# Side-chain edits at the interface of a minibinder and a phasin domain

The target was a phasin domain-containing protein from Sphaerotilaceae.

Target sequence: MIQQAQVELAKTFFEQSKKAFEQNYAAWSTVLSSQKAILESMRAGGAPFDVAADQFQKLIDFHEQQFRVTTDFMTKLQADYVKVVQQKTK

Starting binder sequence: PSLAELVRAVRKELARRSVERWEGPKRRLARVRAAVAGDGEGRRFVRALEELFAAVERAYDILANF

Backbone model:
């Protein structure tokens, strides 16, 4: 028999984890976008700023990829948890 | 302070706050770990989530130190 407290603990974990992750992603996206805009405005100063902006775009791409991978992985784990709980019923 | 120093300080503070936002979920995961201690599938599930948290924290470190 599955205890209701264990079911609620896991549901709360996934809900809070998703909320925390989404809040972090939004904050990082805003900051990175703003800092790239600063680098782009400095690009008129010459070639060193072109290289720095390109490297910063790779950082933005890394953050976007990390978000997609984490989101997909968390969705899969939540689905797997539901299957495990269903298999454990009586 | 220079613009570069200010920009990096913003990312370092954001990384610190990002890690703090994970503390609640990490505490809940520890409780889930205790609840599934006798179940091999449960242990694998918890291990995968622990690895996810570590990877996310490493990503924040990369973002902060660029």
């Amino acid at each position: 028999m599955i205890q209701q407290a264990q079911v609620e603990l896991a549901k709360t974990f996934f809900e809070q984890s998703k909320k925390a992750f989404e809040q972090n992603y939004a904050a990082w996206s805003t900051v990175l976008s703003s800092q790239k805009a600063i680098l782009e405005s400095m690009r008129a100063g010459g070639a060193p700023f072109d290289v720095a902006a390109d490297q910063f775009q790779k950082l933005i791409d890394f953050h976007e990829q990390q978000f997609r991978v984490t989101t997909d992985f968390m969705t899969k784990l939540q689905a797997d948890y539901v299957k495990v709980v269903q298999q454990k019923t009586k | 302070p220079s613009l570069a120093e200010l920009v990096r300080a913003v990312r370092k503070e954001l990384a610190r706050r990002s890690v703090e936002r994970w503390e609640g979920p990490k505490r809940r995961l520890a409780r889930v770990r205790a609840a599934v201690a006798g179940d091999g599938e449960g242990r694998r599930f918890v291990r995968a989530l622990e690895e996810l948290f570590a990877a996310v924290e490493r990503a924040y470190d990369i973002l902060a130190n660029f």

All structures and binding effects described here were predicted by computation, and none was measured in a laboratory.

## The helical faces and the C-terminal tail

The first candidate combined V7L, in the binder's first helix, with L63V, in its second, and was a far poorer predicted binder than its parent, the starting design. V7 had contacted target Q35, while L63 had nestled among target W28, L59, F62 and H63. The candidate could not be placed reliably, leaving its contacts unknown. Valine may have been too short for the largely aromatic pocket around position 63, although neither edit was tried alone.

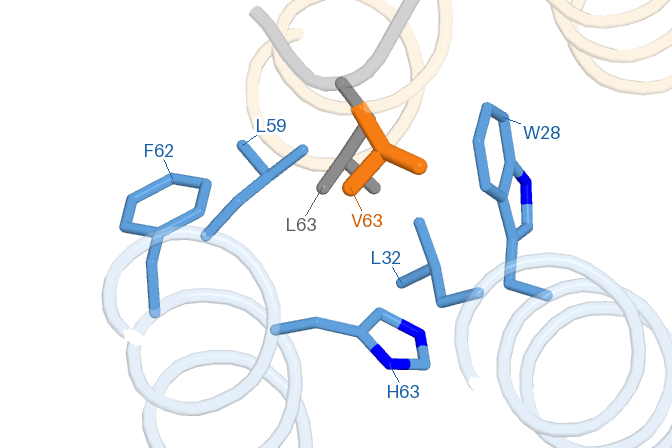
L63V overlaid on the parent's pose, with the old side chain in gray, the new one in orange, and target W28, L32, L59, F62 and H63 in blue. In every panel, a dashed line is a polar contact in that particular model; only those that persist from model to model count as bonds in the text.

S18R, midway along the first helix, was predicted to diminish binding sharply. The serine had hydrogen-bonded to target W28 and formed a backbone hydrogen bond with target N24. No dependable complex emerged with arginine, which suggested that this site suited a small polar group and could not house a long, charged one.

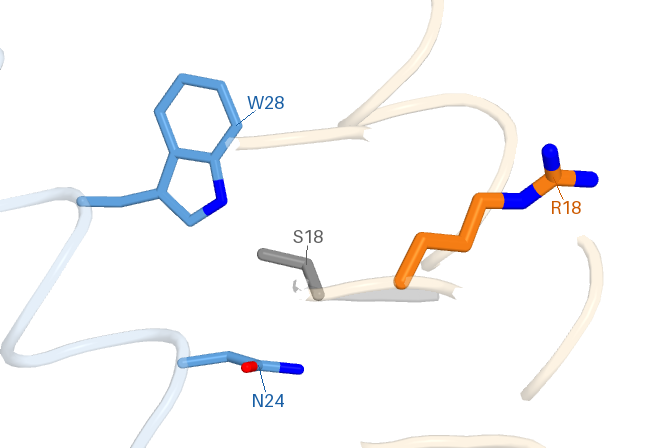
S18R overlaid on the parent's pose, beside target N24 and W28.

With R31K, L52I and L63Y together, the design was much less likely to bind, by the model. R31 had only grazed target L9, whereas L52, on the second helix, had rested against target T70, F73 and M74. The new binding geometry was uncertain. Isoleucine's branching could have spoiled that fit, or tyrosine could have crowded the L63 pocket, but the effects were inseparable.

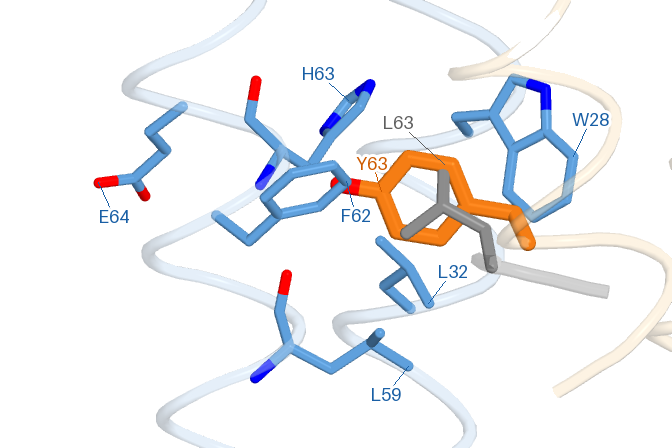
L63Y superimposed on the parent's pose, among target W28, L59, F62 and H63.

The edits R21Y, F45G and L63Q were jointly predicted to be very harmful. In the parent, R21 had hydrogen-bonded to target Q23 and N24, and F45 had leaned on target Y81. The candidate had no trustworthy placement, and several causes were plausible: tyrosine lacked arginine's multiple donors, glycine removed a side chain and tends to destabilize helices, and glutamine brought an amide into a mostly nonpolar pocket.

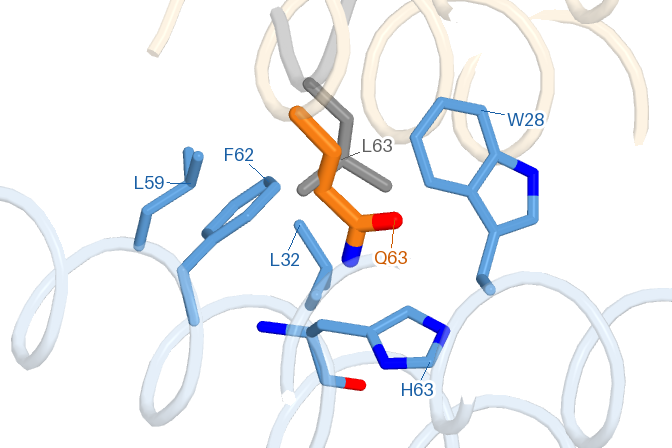
L63Q superimposed on the parent's pose, among target W28, L59, F62 and H63.

Pairing A48Y with L52E, one turn apart on the second helix, gave a much poorer predicted binder. A48 had touched target L77, next to the patch covered by L52. The new contacts could not be assigned, but burying a glutamate against target F73 and M74 would probably have been costly, and tyrosine may also have been too bulky.

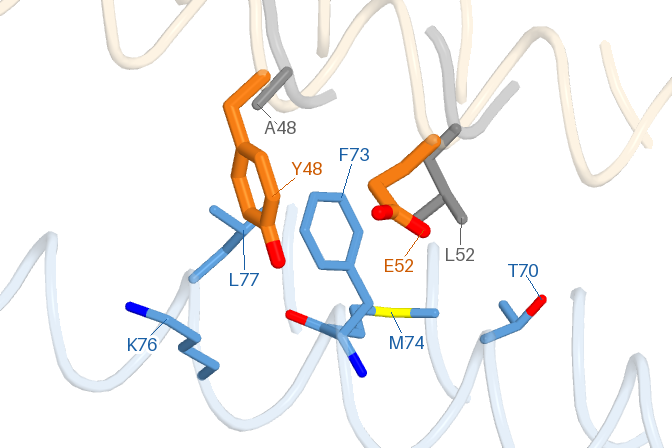
L52E and A48Y overlaid on the parent's pose, with target T70, F73, M74, K76 and L77.

L63T alone was predicted to diminish binding greatly. No reliable arrangement replaced leucine's packing against target W28, L59, F62 and H63. This candidate isolated position 63 and implied that a short, branched, partly polar residue filled the pocket poorly. It also made the earlier valine, tyrosine and glutamine edits more suspect, without clearing their companions.

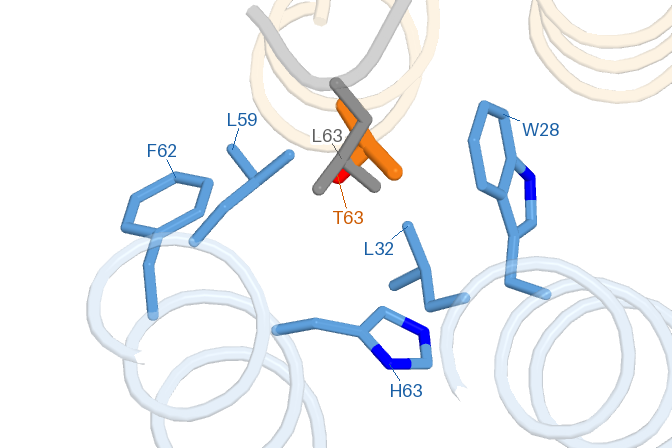
L63T overlaid on the parent's pose, among target W28, L59, F62 and H63.

F66L, at the binder's C terminus, left the design far less likely to bind, by the model. Phenylalanine had lain against target Q55, F56 and L59, while the leucine candidate could not be positioned with confidence. Hydrophobicity alone seemed insufficient here, and the ring's size or flatness probably mattered. The starting design remained the parent.

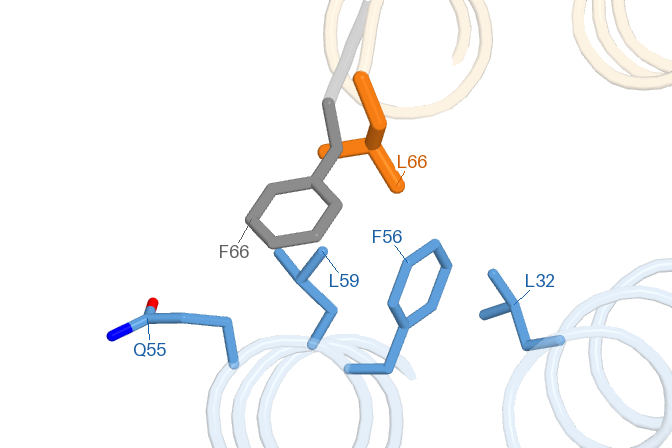
F66L with target L32, Q55, F56 and L59.

## The first helix and the target's N-terminal half

V7F, early in the first helix, was predicted to boost binding greatly, and this candidate became the parent. Phenylalanine kept valine's packing and backbone hydrogen bond with target Q35 and also reached target I38 and L39. Elsewhere, binder V56 gained contact with target T70, and binder W22 lost contact with target S17. Covering more nonpolar surface may have helped, as may removing a beta-branched residue, which helices accommodate poorly.

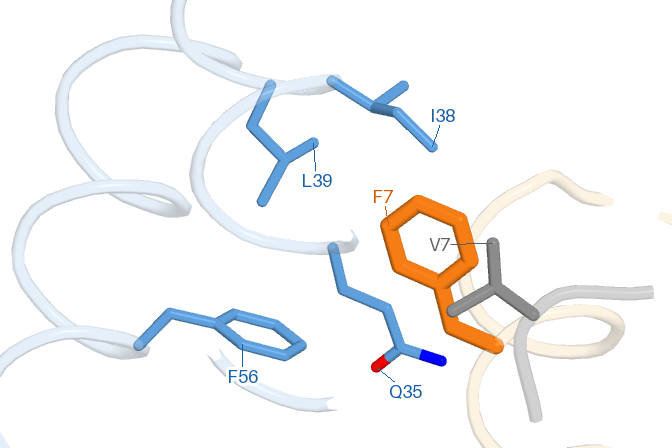
V7F with target Q35, I38, L39 and F56.

W22L and R28T, farther along that helix, were together predicted to be helpful, and both were carried forward. Leucine met target F21 as tryptophan had, and threonine preserved arginine's contacts with target T12 and F13 and its hydrogen bond to target Q16. Smaller side chains evidently sufficed, but the unchanged contacts did not explain the gain or show which edit supplied it.

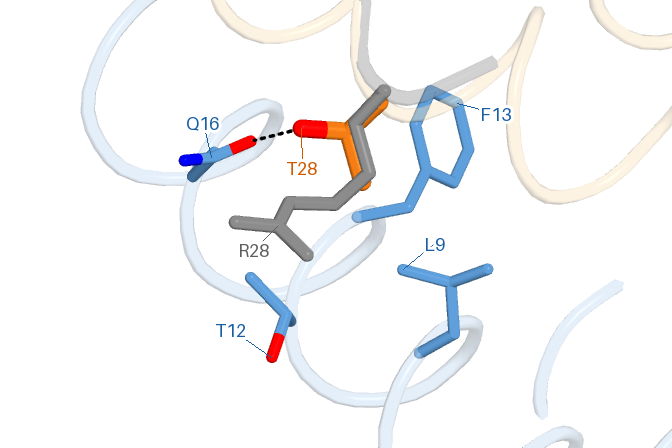
R28T with target L9, T12, F13 and Q16.

The combination of A15Y, R21N and P25T left predicted binding essentially unchanged, and the parent was retained. Tyrosine merely brushed target W28, against which alanine had packed. Asparagine kept the hydrogen bonds to target Q23 and N24 but gave up arginine's packing on them and on target A20, while threonine matched proline's contacts with target F13, Q16 and S17. The hydrogen bonds at position 21 may thus have mattered more than side-chain length.

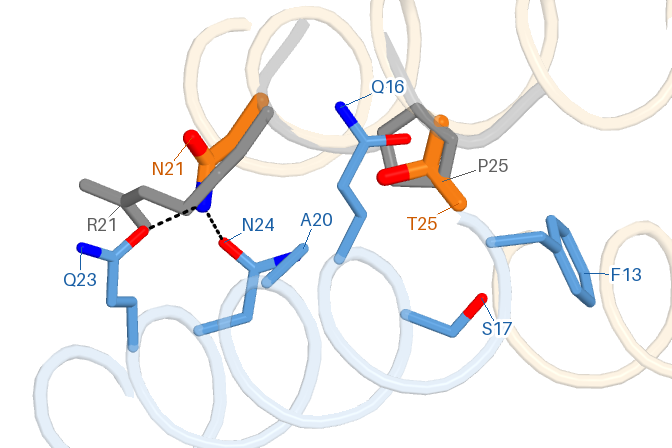
P25T and R21N with target F13, Q16, S17, A20, Q23 and N24.

F7K was predicted to be harmless, though it offered no advantage and was not kept. Lysine preserved the interactions with target Q35 but lost those with target I38, L39 and F56. Those nonpolar contacts were therefore apparently dispensable in this parent. A longer side chain without beta branching, common to lysine and phenylalanine, was a more consistent explanation for the gain over valine.

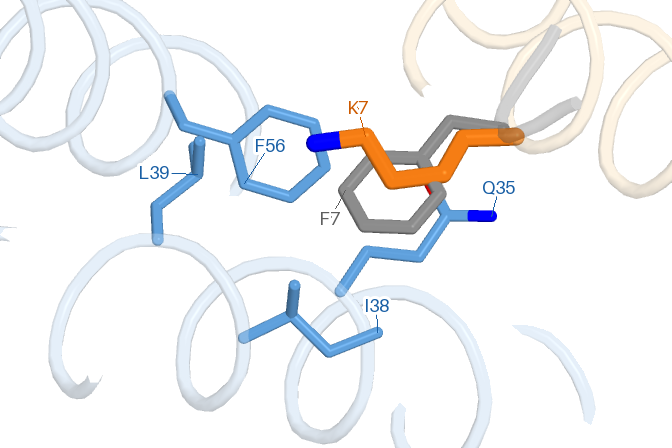
F7K with target Q35, I38, L39 and F56.

A candidate carrying F7L and P25N was about as likely to bind as the parent, by the model, and did not replace it. Leucine retained target Q35 and L39 but no longer reached I38 or F56. Asparagine stayed against target S17 and hydrogen-bonded to the backbone of target Q16, while binder T28 lost its own bond to Q16, perhaps an even exchange. The tolerance of leucine here pointed toward L63V as the likelier liability in the first candidate.

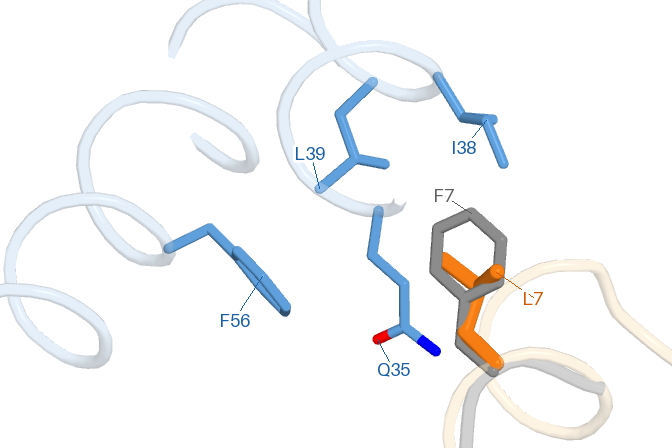
F7L with target Q35, I38, L39 and F56.

## The second helix and the target's C-terminal half

A48E and V56N, both on the second helix, were predicted to be neutral as a pair and were not adopted. Glutamate lay against target F73, which alanine had only skimmed in this parent. Asparagine remained beside target F21 and exchanged valine's packing on target T70 for a hydrogen bond. Although some first-helix contacts lapsed, both positions appeared to accept polar residues, making L52E the more plausible problem in the earlier pairing with A48Y.

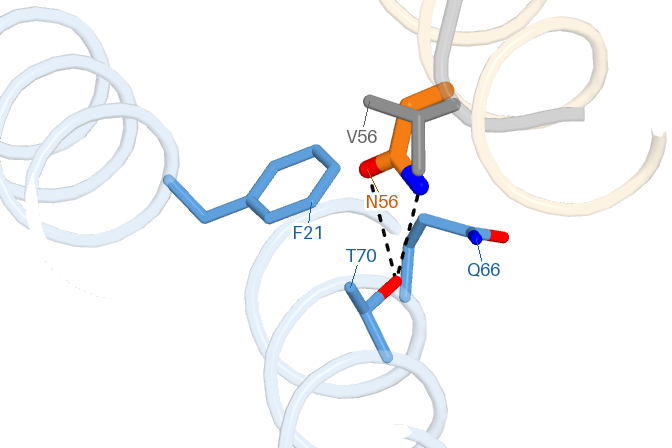
V56N with target F21, Q66 and T70.

Introducing I, I and T at binder positions 14, 45 and 59 (L14I, F45I and A59T) produced a better predicted binder, which became the parent. On the first helix, I14 kept target W28 and V31 but lost A27. On the second, I45 kept target L77, D80 and Y81 but lost V84, and T59 met target F62 and Q66 as alanine had. Binder V32 newly reached target Y81, possibly because the smaller residue at 45 allowed closer packing, although no single edit could be credited.

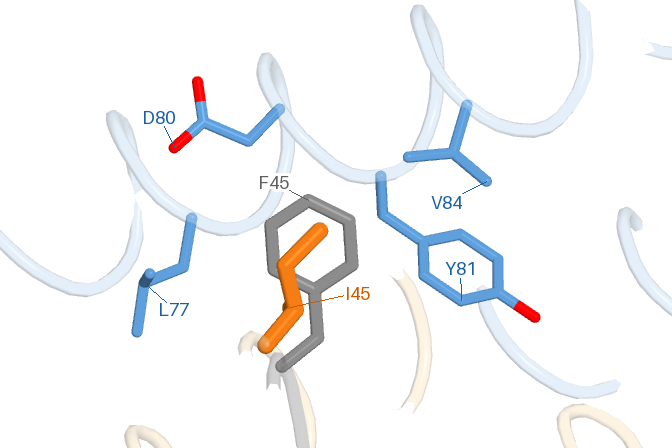
F45I with target L77, D80, Y81 and V84.

## Sites facing target Q16, W28 and Q35

Together, A15Y, P25Y and T59W were predicted to diminish binding, so the parent stood. Y15 still met target W28, Y25 kept target Q16 while trading S17 for F13 and A20, and W59 added target H63 to F62 and Q66. However, binder T28 lost its hydrogen bond to target Q16, binder R21 lost its packing on target N24, and binder E41 approached the like-charged target D80. The bulky rings may have displaced the helices from their preferred seating.

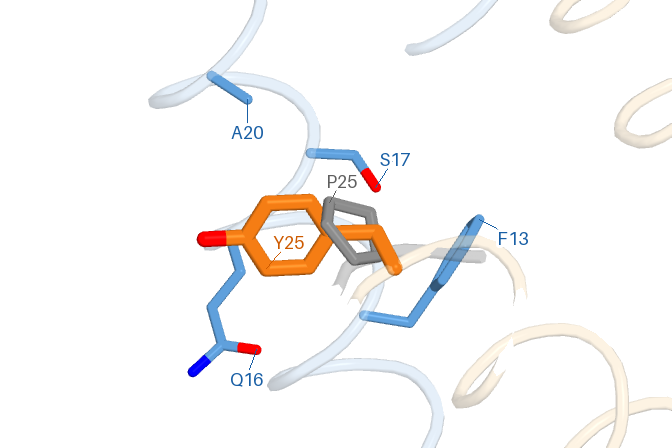
P25Y with target F13, Q16, S17 and A20.

A15Y by itself made no appreciable difference to predicted binding and was set aside. Tyrosine contacted target W28 as alanine had, while binder I14 gained target A27 and binder I45 lost target L77. The preceding decline therefore more probably involved P25Y, T59W or both.

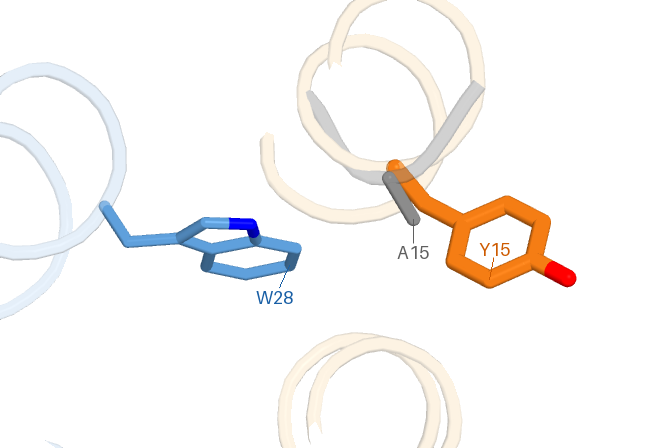
A15Y beside target W28.

F7M with I14A was predicted to be harmless, leaving the parent in place. Methionine held target Q35 and L39 and reached F56 instead of I38. Alanine still touched target W28, but both it and binder V10 lost contact with target V31. That part of the interface seemed able to spare some nonpolar packing.

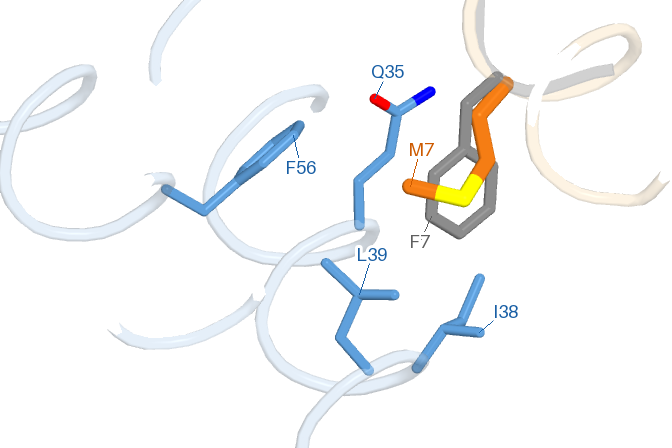
F7M with target Q35, I38, L39 and F56.

L6R combined with F7M was neither a better nor a poorer predicted binder, and neither edit was carried forward. Position 6 made no lasting contact with the target as leucine or arginine, which probably explained its tolerance of a charge. Methionine again exchanged target I38 for F56 while keeping Q35 and L39.

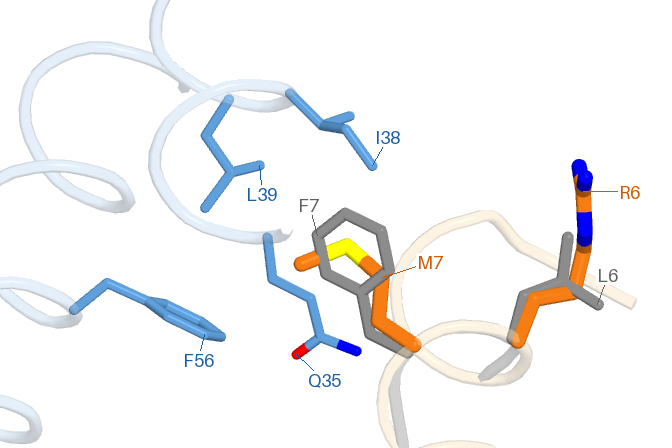
F7M and L6R with target Q35, I38, L39 and F56.

## The interface as a whole

The best design carried V7F, L14I, W22L, R28T, F45I and A59T. It was a far better predicted binder than the starting design, and its interface was modelled with confidence.

Final binder sequence: PSLAELFRAVRKEIARRSVERLEGPKRTLARVRAAVAGDGEGRRIVRALEELFAAVERTYDILANF

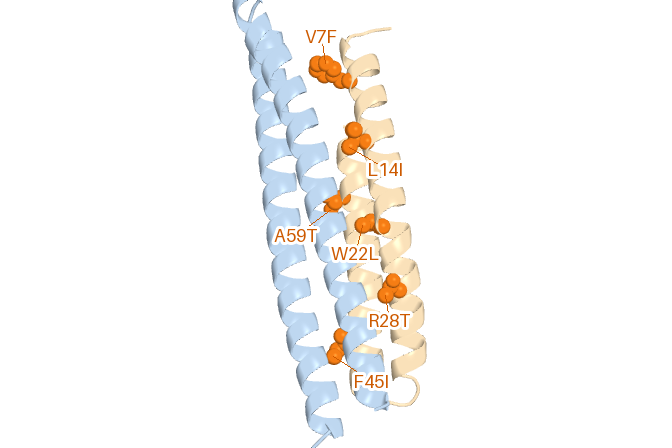
The whole final complex, with the target in pale blue, the binder in pale orange and the side chains that differ from the start as orange spheres.

The predictions favored two helices presenting a mostly nonpolar face to the target. They most clearly preferred leucine at binder position 63, among target W28, L59, F62 and H63, phenylalanine at 66, against target F56 and L59, and a small hydrogen-bonding serine at 18, beside target N24 and W28. Leucine at 52, against target F73 and M74, and a hydrogen-bonding residue at 21 also looked desirable, although that evidence came only from combined edits.

At position 7, the predictions favored a longer side chain without beta branching: phenylalanine far outranked valine, and lysine, leucine and methionine served comparably in later parents. Moderately sized residues were favored in groups, namely L22 with T28, and I14 with I45 and T59. Positions 6, 15, 48 and 56 allowed some latitude.

The changes to avoid, by the model, were replacing L63, shrinking F66 to leucine and placing arginine at 18. With less certainty, the predictions also disfavored a charge at 52, glycine at 45, and large aromatic rings introduced together at 25 and 59.